Designing a minibinder for the penicillinase repressor

This site on the penicillinase repressor from Gammaproteobacteria poses a mixed chemical problem. Aromatic rings, positively charged side chains and exposed backbone groups share one surface, so a binder must cover greasy patches without leaving polar groups unpartnered.

Target sequence: MDLNTNSTPGLSSLGDLEIAVLEFVWRTPEASVKQVHAELGVERGLALNTIQSTLDRLFRKQLLNREKISYAFHYSARVPREKLLAGLINEVLQRFENDKVSSLAAFVEVAEQLDGDALQALENELKSRRGSRGV

Starting binder, 92 residues: GKEEVLEELEKELKKFLLEEGMIESEDEDIEEPAEQAAKEMYKESYEELKKFFKEILKNDPEKLIKALKEIINGGDYTNAQVLYYVVKKELQ

A model of the two together, with the target as the first chain:
Amino acid sequence: MDLNTNSTPGLSSLGDLEIAVLEFVWRTPEASVKQVHAELGVERGLALNTIQSTLDRLFRKQLLNREKISYAFHYSARVPREKLLAGLINEVLQRFENDKVSSLAAFVEVAEQLDGDALQALENELKSRRGSRGV
Amino acid sequence: GKEEVLEELEKELKKFLLEEGMIESEDEDIEEPAEQAAKEMYKESYEELKKFFKEILKNDPEKLIKALKEIINGGDYTNAQVLYYVVKKELQ
């Protein structure tokens, strides 16, 4: 499966909790529901079943893998963070070129919800494309 | 036997659901909620778990008690209910 073309999910389809869970699992591979709940769910007042359904949605979106370790599912990131950002950047640039509408500000706002590294990556990619066209 | 394993699975699952506030007493029916959890689960996930739990039931039923406790320890609320549902349905 080529993750750079058809299986790269759009970041705009992810809610705040889904993004937070991905950030946790990128830092903590093979995470259990309990580990995610302890880090994110308790602080936010969320139940175990909300955390489990979020992990299941991310698994169904092909952003997570899972395996049984000692009978319980543990989740690992299926898509590295850089590949997700690359997919977002490509989706933004396709919309920008097709719509003739500046969606950079909108995508910067979405990327800022992830972290500053995502914003920097998007900015760098846009600069690279503008420089390429300016030859 | 397998029936004794099922009784212990029910006991352990009720204890978990009480602790999590999902039921309010040990008298509450847990089979219907477990059936609902199985129906709401992503179909591929359910079929994977169904095969897994049925194989354990066939070969070494006592391991289901250990499996449930480990699933509960991992916080896998839905998977714990699915384990119970699969075993109960198989023994009916």

Every structure and outcome here is a computational prediction, and none is a laboratory measurement. Each round edits the parent, the best design so far, and is compared with it.

Q: What does G74A do in binder helix 4?

A: It is predicted to weaken binding greatly. The glycine backbone hydrogen-bonds to the backbone of target V33 and K34. Alanine adds only a methyl group, but the variant cannot be placed reliably, so the cause is unclear.

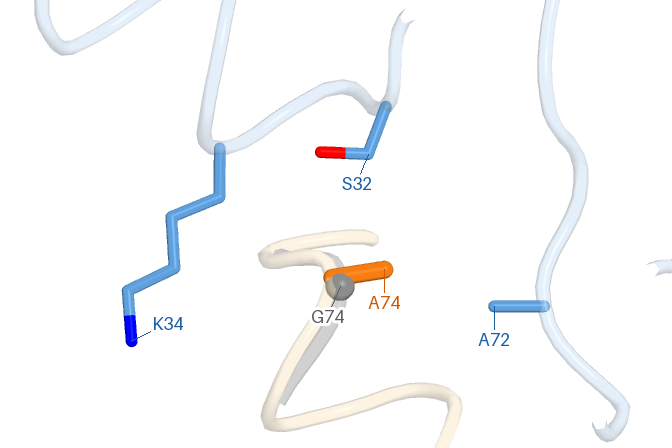
G74A laid onto the parent's pose, with the old side chain gray, the new one orange, and target S32, K34 and A72 blue. Here and below, any dashes link polar atoms that lie close in one sampled model; some don't hold up in repeat predictions, and the text doesn't count them.

Q: How does G74A/Y77L fare, adding an edit in helix 5?

A: The predicted loss is large. Binder Y77 rests against target N49, and its backbone hydrogen-bonds to target Q52. Leucine removes the ring and hydroxyl, but G74A already loses alone, so their share is unknown.

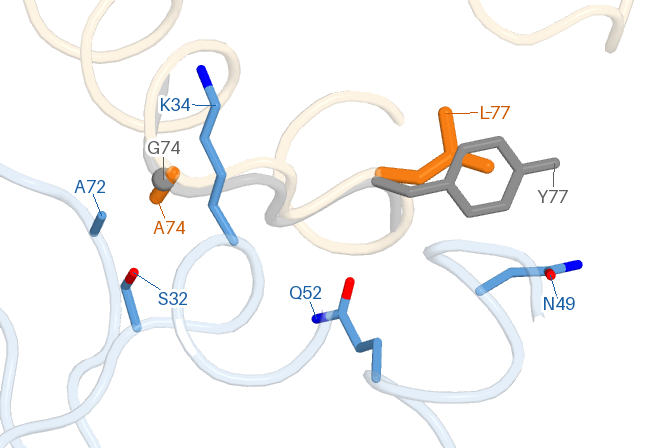
G74A/Y77L on the parent's pose, with target K34, N49 and Q52.

Q: What about T78M in helix 5?

A: Predicted binding is sharply reduced. Binder T78 also makes a backbone hydrogen bond to target Q52. Long, nonpolar methionine may fit this polar spot less well than compact threonine, though no dependable complex is available to check.

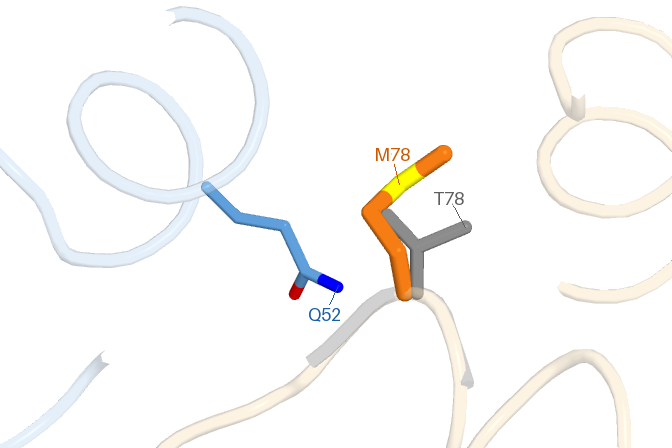
T78M on the parent's pose, with target Q52.

Q: What follows from Y42D/I71L, in a loop and helix 4?

A: This is a poorer predicted binder. Binder Y42 lies against target R60, and binder I71 against target Y71. Aspartate gives up a broad ring for a charge, and leucine shifts a branch point. The new contacts are uncertain, and either edit could be responsible.

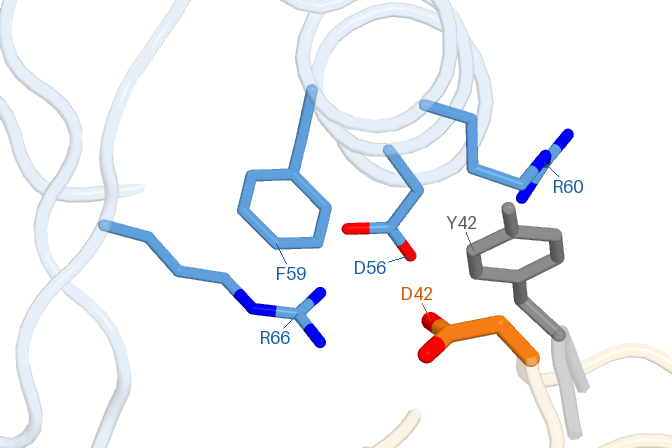
Y42D with target D56, F59, R60 and R66.

Q: How does E48L/D76F compare, in helix 3 and the loop before helix 5?

A: It is predicted to impair binding severely. Binder E48 forms salt bridges with target R66 and K68, while binder D76 hydrogen-bonds to the backbone of target F73. Neither hydrophobic replacement can supply those side-chain interactions, which may explain the loss.

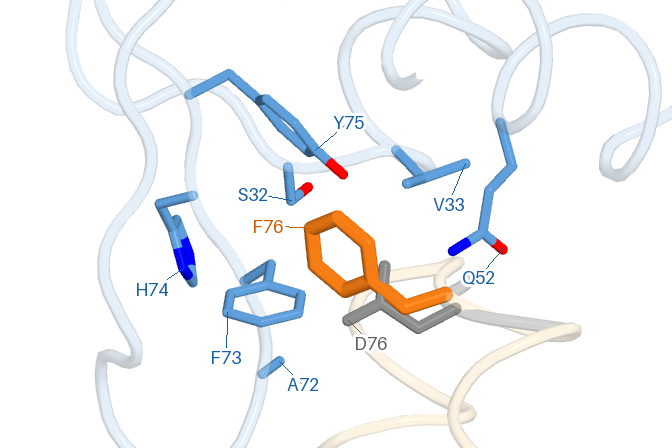
D76F on the parent's pose, with target V33, Q52 and F73.

Q: What happens with I56Y/K66M, in helices 3 and 4?

A: A large predicted loss follows. Both original binder residues touch target Y71. A bulkier ring might crowd it, or removing lysine's charge might disturb the binder, but without a credible pose these remain guesses.

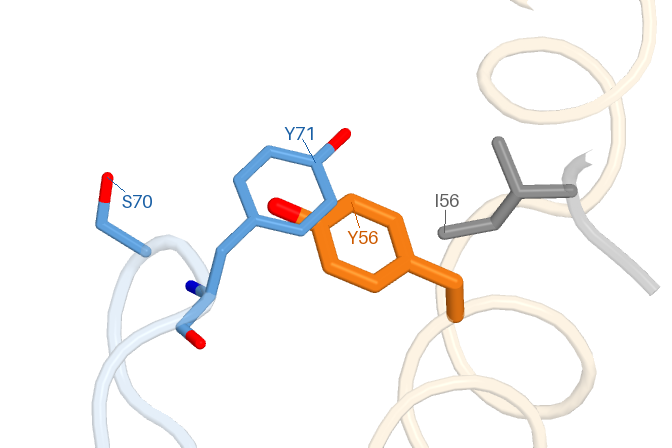
I56Y on the parent's pose, with target S70 and Y71.

Q: What does Y77L do alone?

A: It gives a much poorer predicted binder. Leucine retains the backbone that can bond to target Q52 but offers target N49 less surface. This parent may depend on the ring's contact.

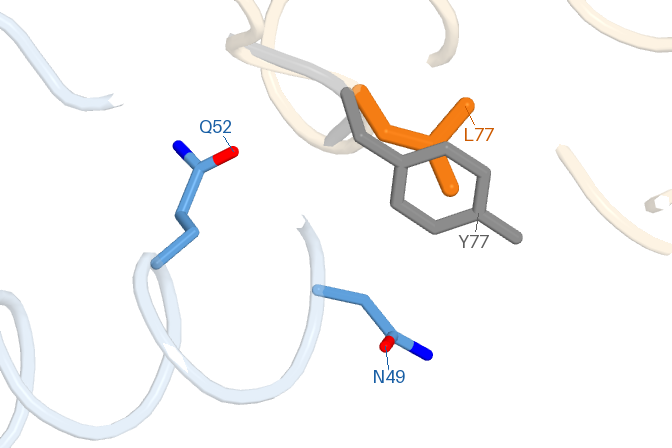
Y77L on the parent's pose, with target N49 and Q52.

Q: What about S45D/D76L, in helix 3 and the loop before helix 5?

A: Predicted binding is greatly reduced. Binder S45 hydrogen-bonds to target R66, which an aspartate could also engage. Leucine at binder position 76 cannot accept a hydrogen bond from the target F73 backbone, making it the likelier cause, though the edits are not separated.

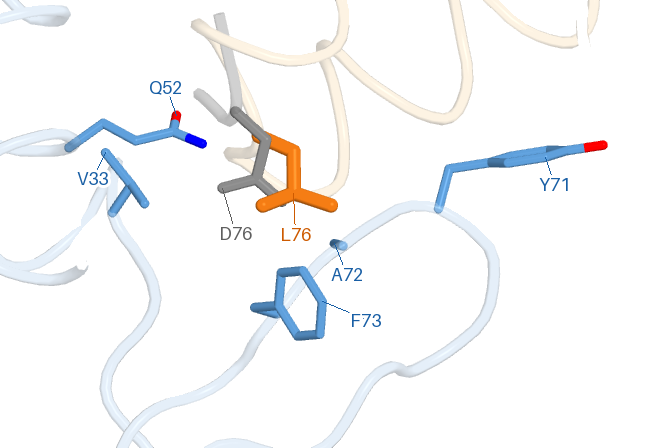
D76L with target V33, Q52 and F73.

Q: How do the loop edits Y42W/D76L fare?

A: Together they are predicted to weaken binding markedly. Tryptophan enlarges the ring that meets target R60, and leucine again removes the partner of the target F73 backbone. No trustworthy arrangement emerges, but suspicion of D76 replacements grows.

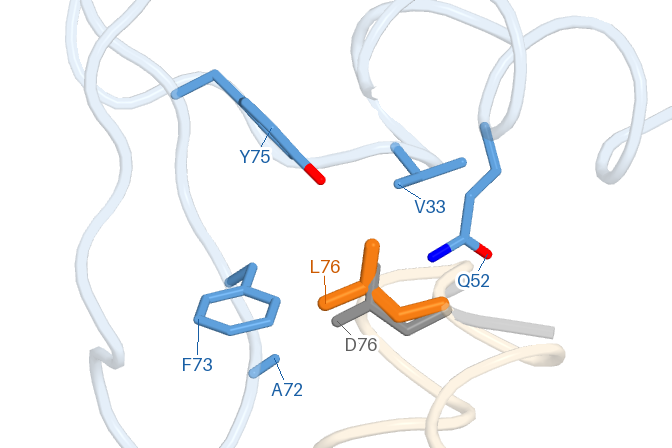
D76L on the parent's pose, with target Q52, A72 and F73.

Q: What does K63R/A67S do in helix 4?

A: The predicted loss is steep. Binder K63 only grazes target Y71, whereas binder A67 sits against it. Arginine keeps a positive charge nearby, and serine puts a hydroxyl into a nonpolar contact. Either could be unwelcome.

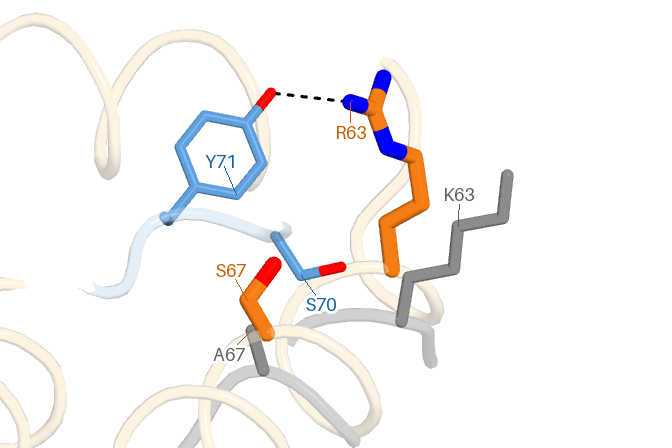
K63R/A67S with target S70 and Y71.

Q: How does Y77N compare in helix 5?

A: It is predicted to impair binding heavily. An amide might seem suited to target N49 and Q52, but no stable placement is found. As with leucine, losing the ring's surface may cost more than this parent can afford.

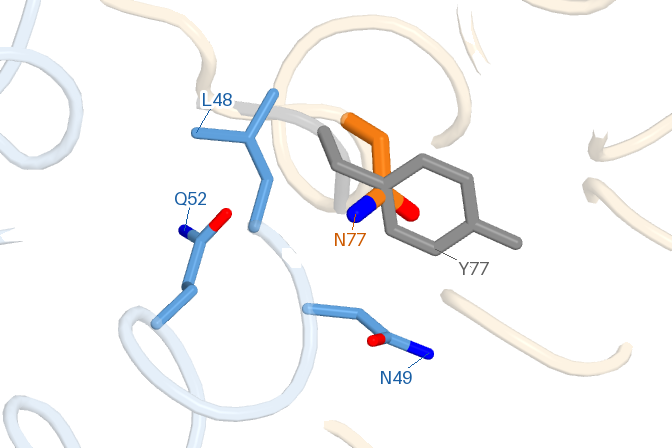
Y77N on the parent's pose, with target L48, N49 and Q52.

Q: What about G74A/D76N, in helix 4 and the following loop?

A: This is a far poorer predicted binder. Both binder positions hydrogen-bond to target backbone in the parent. Asparagine drops the charge yet could still accept a bond from target F73. Since G74A loses alone, the round says little about D76N.

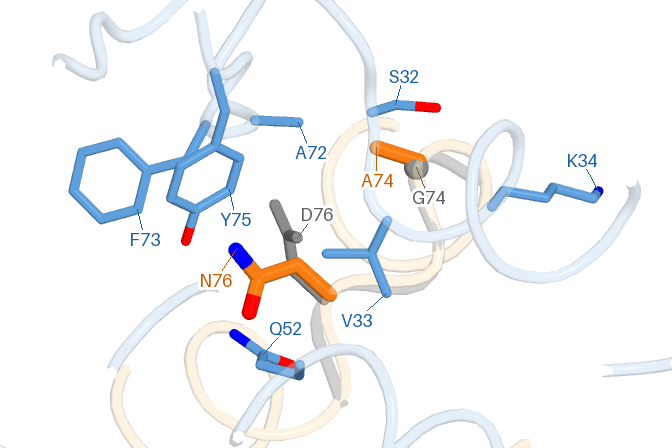
G74A/D76N on the parent's pose, with target V33, K34 and F73.

Q: What happens with S45D/Y77L, in helices 3 and 5?

A: Predicted binding is improved, and this variant replaces the starting design as parent. Where serine offers target R66 a hydrogen bond, binder D45 forms salt bridges with target R60 and R66, despite the like charge of nearby target D56. Binder L77 keeps the backbone bond to target Q52. Binder D76 and T78 gain hydrogen bonds to that glutamine, while binder L49 loses contact with target F73.

Only S45D separates this design from Y77L alone, so the aspartate accounts for that turnaround, probably through charge pairing. Whether leucine itself helps is unresolved.

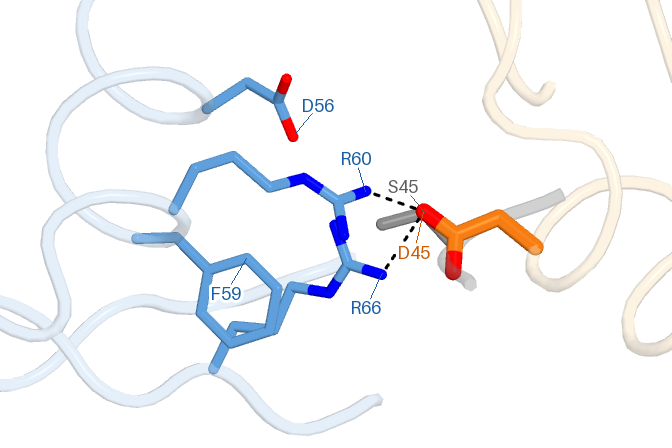
S45D with target D56, R60 and R66.

Q: What does E20D/Y42K do, in helix 1 and a loop?

A: It brings a large predicted loss. Binder E20 leans on target L48, which the shorter aspartate may struggle to reach. Lysine replaces the ring beside target R60 with a potentially repelling charge. With the variant's placement uncertain, both are inferences.

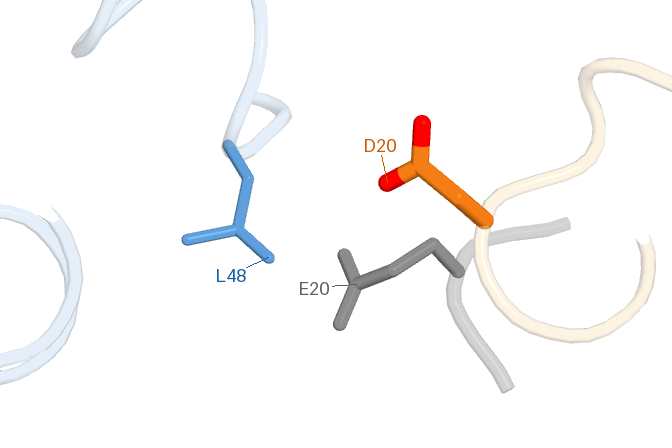
E20D with target L48.

Q: How does A67D/L77N fare, in helices 4 and 5?

A: The pair is predicted to weaken binding substantially. Aspartate introduces a charge where binder A67 meets target Y71, and burying it could be costly. Asparagine makes binder position 77 polar beside its backbone bond to target Q52. Neither effect is isolated.

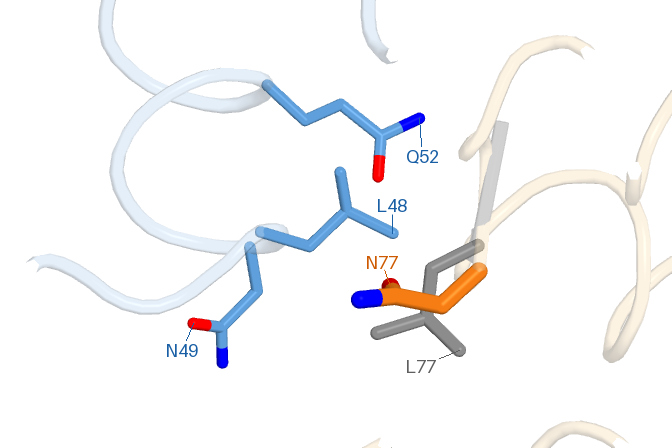
L77N on the parent's pose, with target L48, N49 and Q52.

Q: What about D45S/G74S, in helices 3 and 4?

A: Predicted binding drops sharply. Restoring binder S45 removes the salt bridges to target R60 and R66 and recreates the unfavorable pairing with binder L77. That may suffice, whatever the other serine does near the backbone of target V33 and K34.

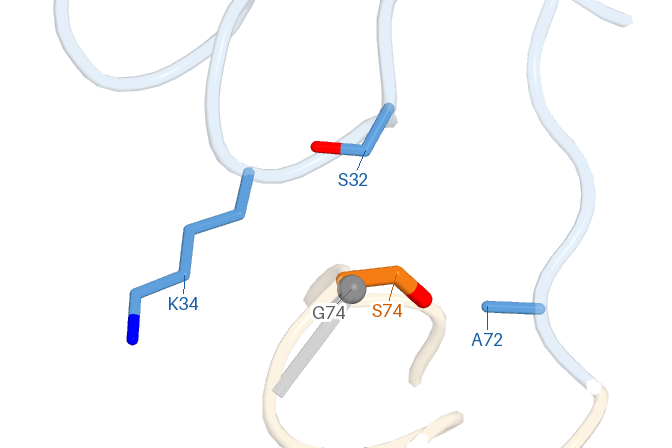
G74S on the parent's pose, with target S32, K34 and A72.

Q: What does K63E do in helix 4?

A: It is predicted to strengthen binding and is carried forward. Lysine scarcely reaches target Y71, but glutamate both lies against it and hydrogen-bonds to it. A carboxylate can accept a bond from a tyrosine hydroxyl, which lysine and arginine cannot, and this plausibly explains the gain.

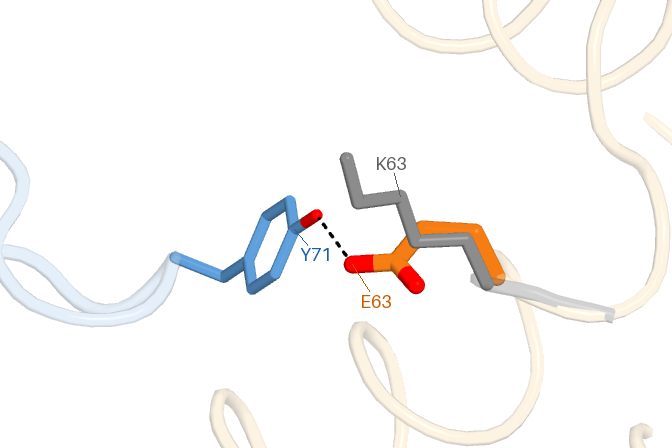
K63E with target Y71.

Q: How does F53Y/G74A compare, in helices 3 and 4?

A: It is a better predicted binder and becomes the parent. Binder F53 has no lasting target contact, while tyrosine, with its added hydroxyl, brushes target Y71. Binder A74 preserves the backbone bonds to target V33 and K34. Binder L49 and D76 now press against target F73 as binder N79 leaves it, and binder I71 meets target A72. Binder D45 no longer sits close to target D56.

Neither edit can take sole credit. Still, an alanine that is very costly in the starting design is accommodated here, so its effect appears to depend on the surrounding sequence.

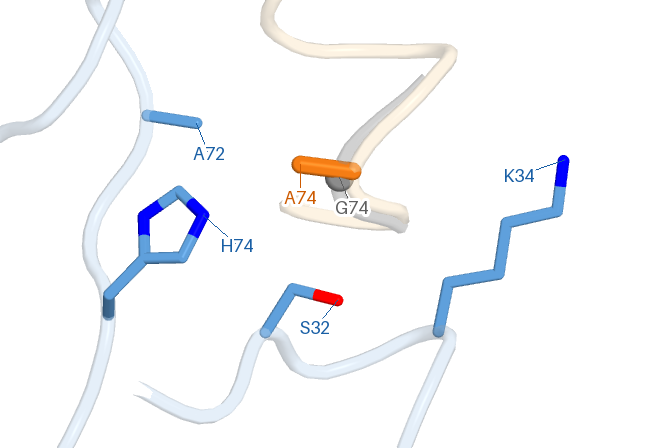
G74A with target S32, K34, A72 and H74.

Q: What follows from N73E/G75I, in helix 4 and the next loop?

A: The predicted loss is large, and the parent stays. Binder position 73 only skims target K34 before and after. Binder G75 lightly touches target V33, K34 and L48, and isoleucine makes fuller contact with the latter two. Binder F52 and N79 regain contact with target K68 and F73, respectively, and binder E70 trades packing for a hydrogen bond at target S70.

However, binder A74 loses its backbone bond to target V33, and binder I71 parts from target A72. A branched residue may distort this loop enough to outweigh the added contacts, although N73E could contribute.

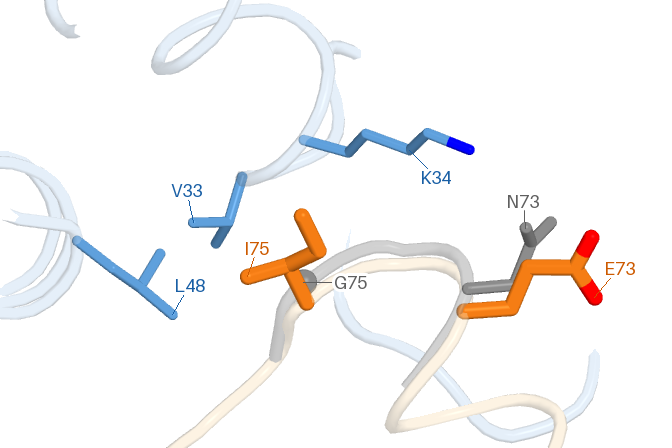
N73E/G75I with target V33, K34 and L48.

The best design overall carries S45D/F53Y/K63E/G74A/Y77L. It is a far better predicted binder than the start, with a confidently modelled interface.

Final sequence: GKEEVLEELEKELKKFLLEEGMIESEDEDIEEPAEQAAKEMYKEDYEELKKFYKEILKNDPEELIKALKEIINAGDLTNAQVLYYVVKKELQ

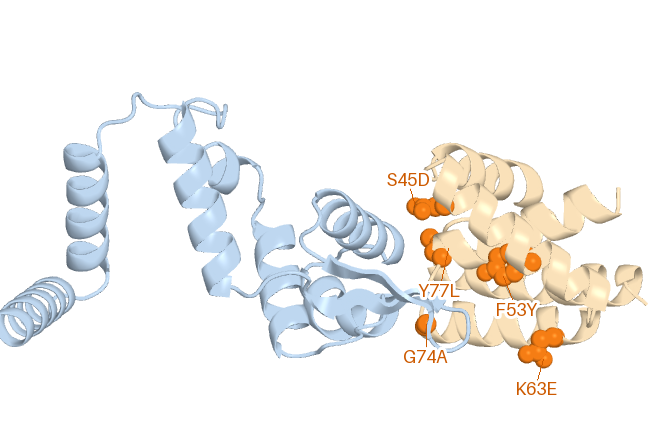
The final complex, with the target pale blue, the binder pale orange, and side chains that differ from the start as orange spheres.

The predictions favor an aspartate at binder position 45 to pair with target R60 and R66, alongside the ring of binder Y42. Around target Y71, they favor a hydrogen-bond acceptor at binder position 63, a small nonpolar residue at 67, and close contact from binder F52, E70 and I71. Binder L49 covers target F73, while binder F16 and E20 cover target L48.

The favored polar connections run from the backbone of a small residue at binder position 74 to target V33 and K34, from binder D76 to the target F73 backbone, and from binder positions 76 to 78 to target Q52. Alanine at 74 and leucine at 77 suit the binder only in some sequence contexts. Methionine at binder position 78 and asparagine at 77 are disfavored in the starting design. On the weaker evidence of paired edits, the predictions also favor avoiding hydrophobic residues at binder position 76, bulk at 75, polarity at 67 and charge at 42.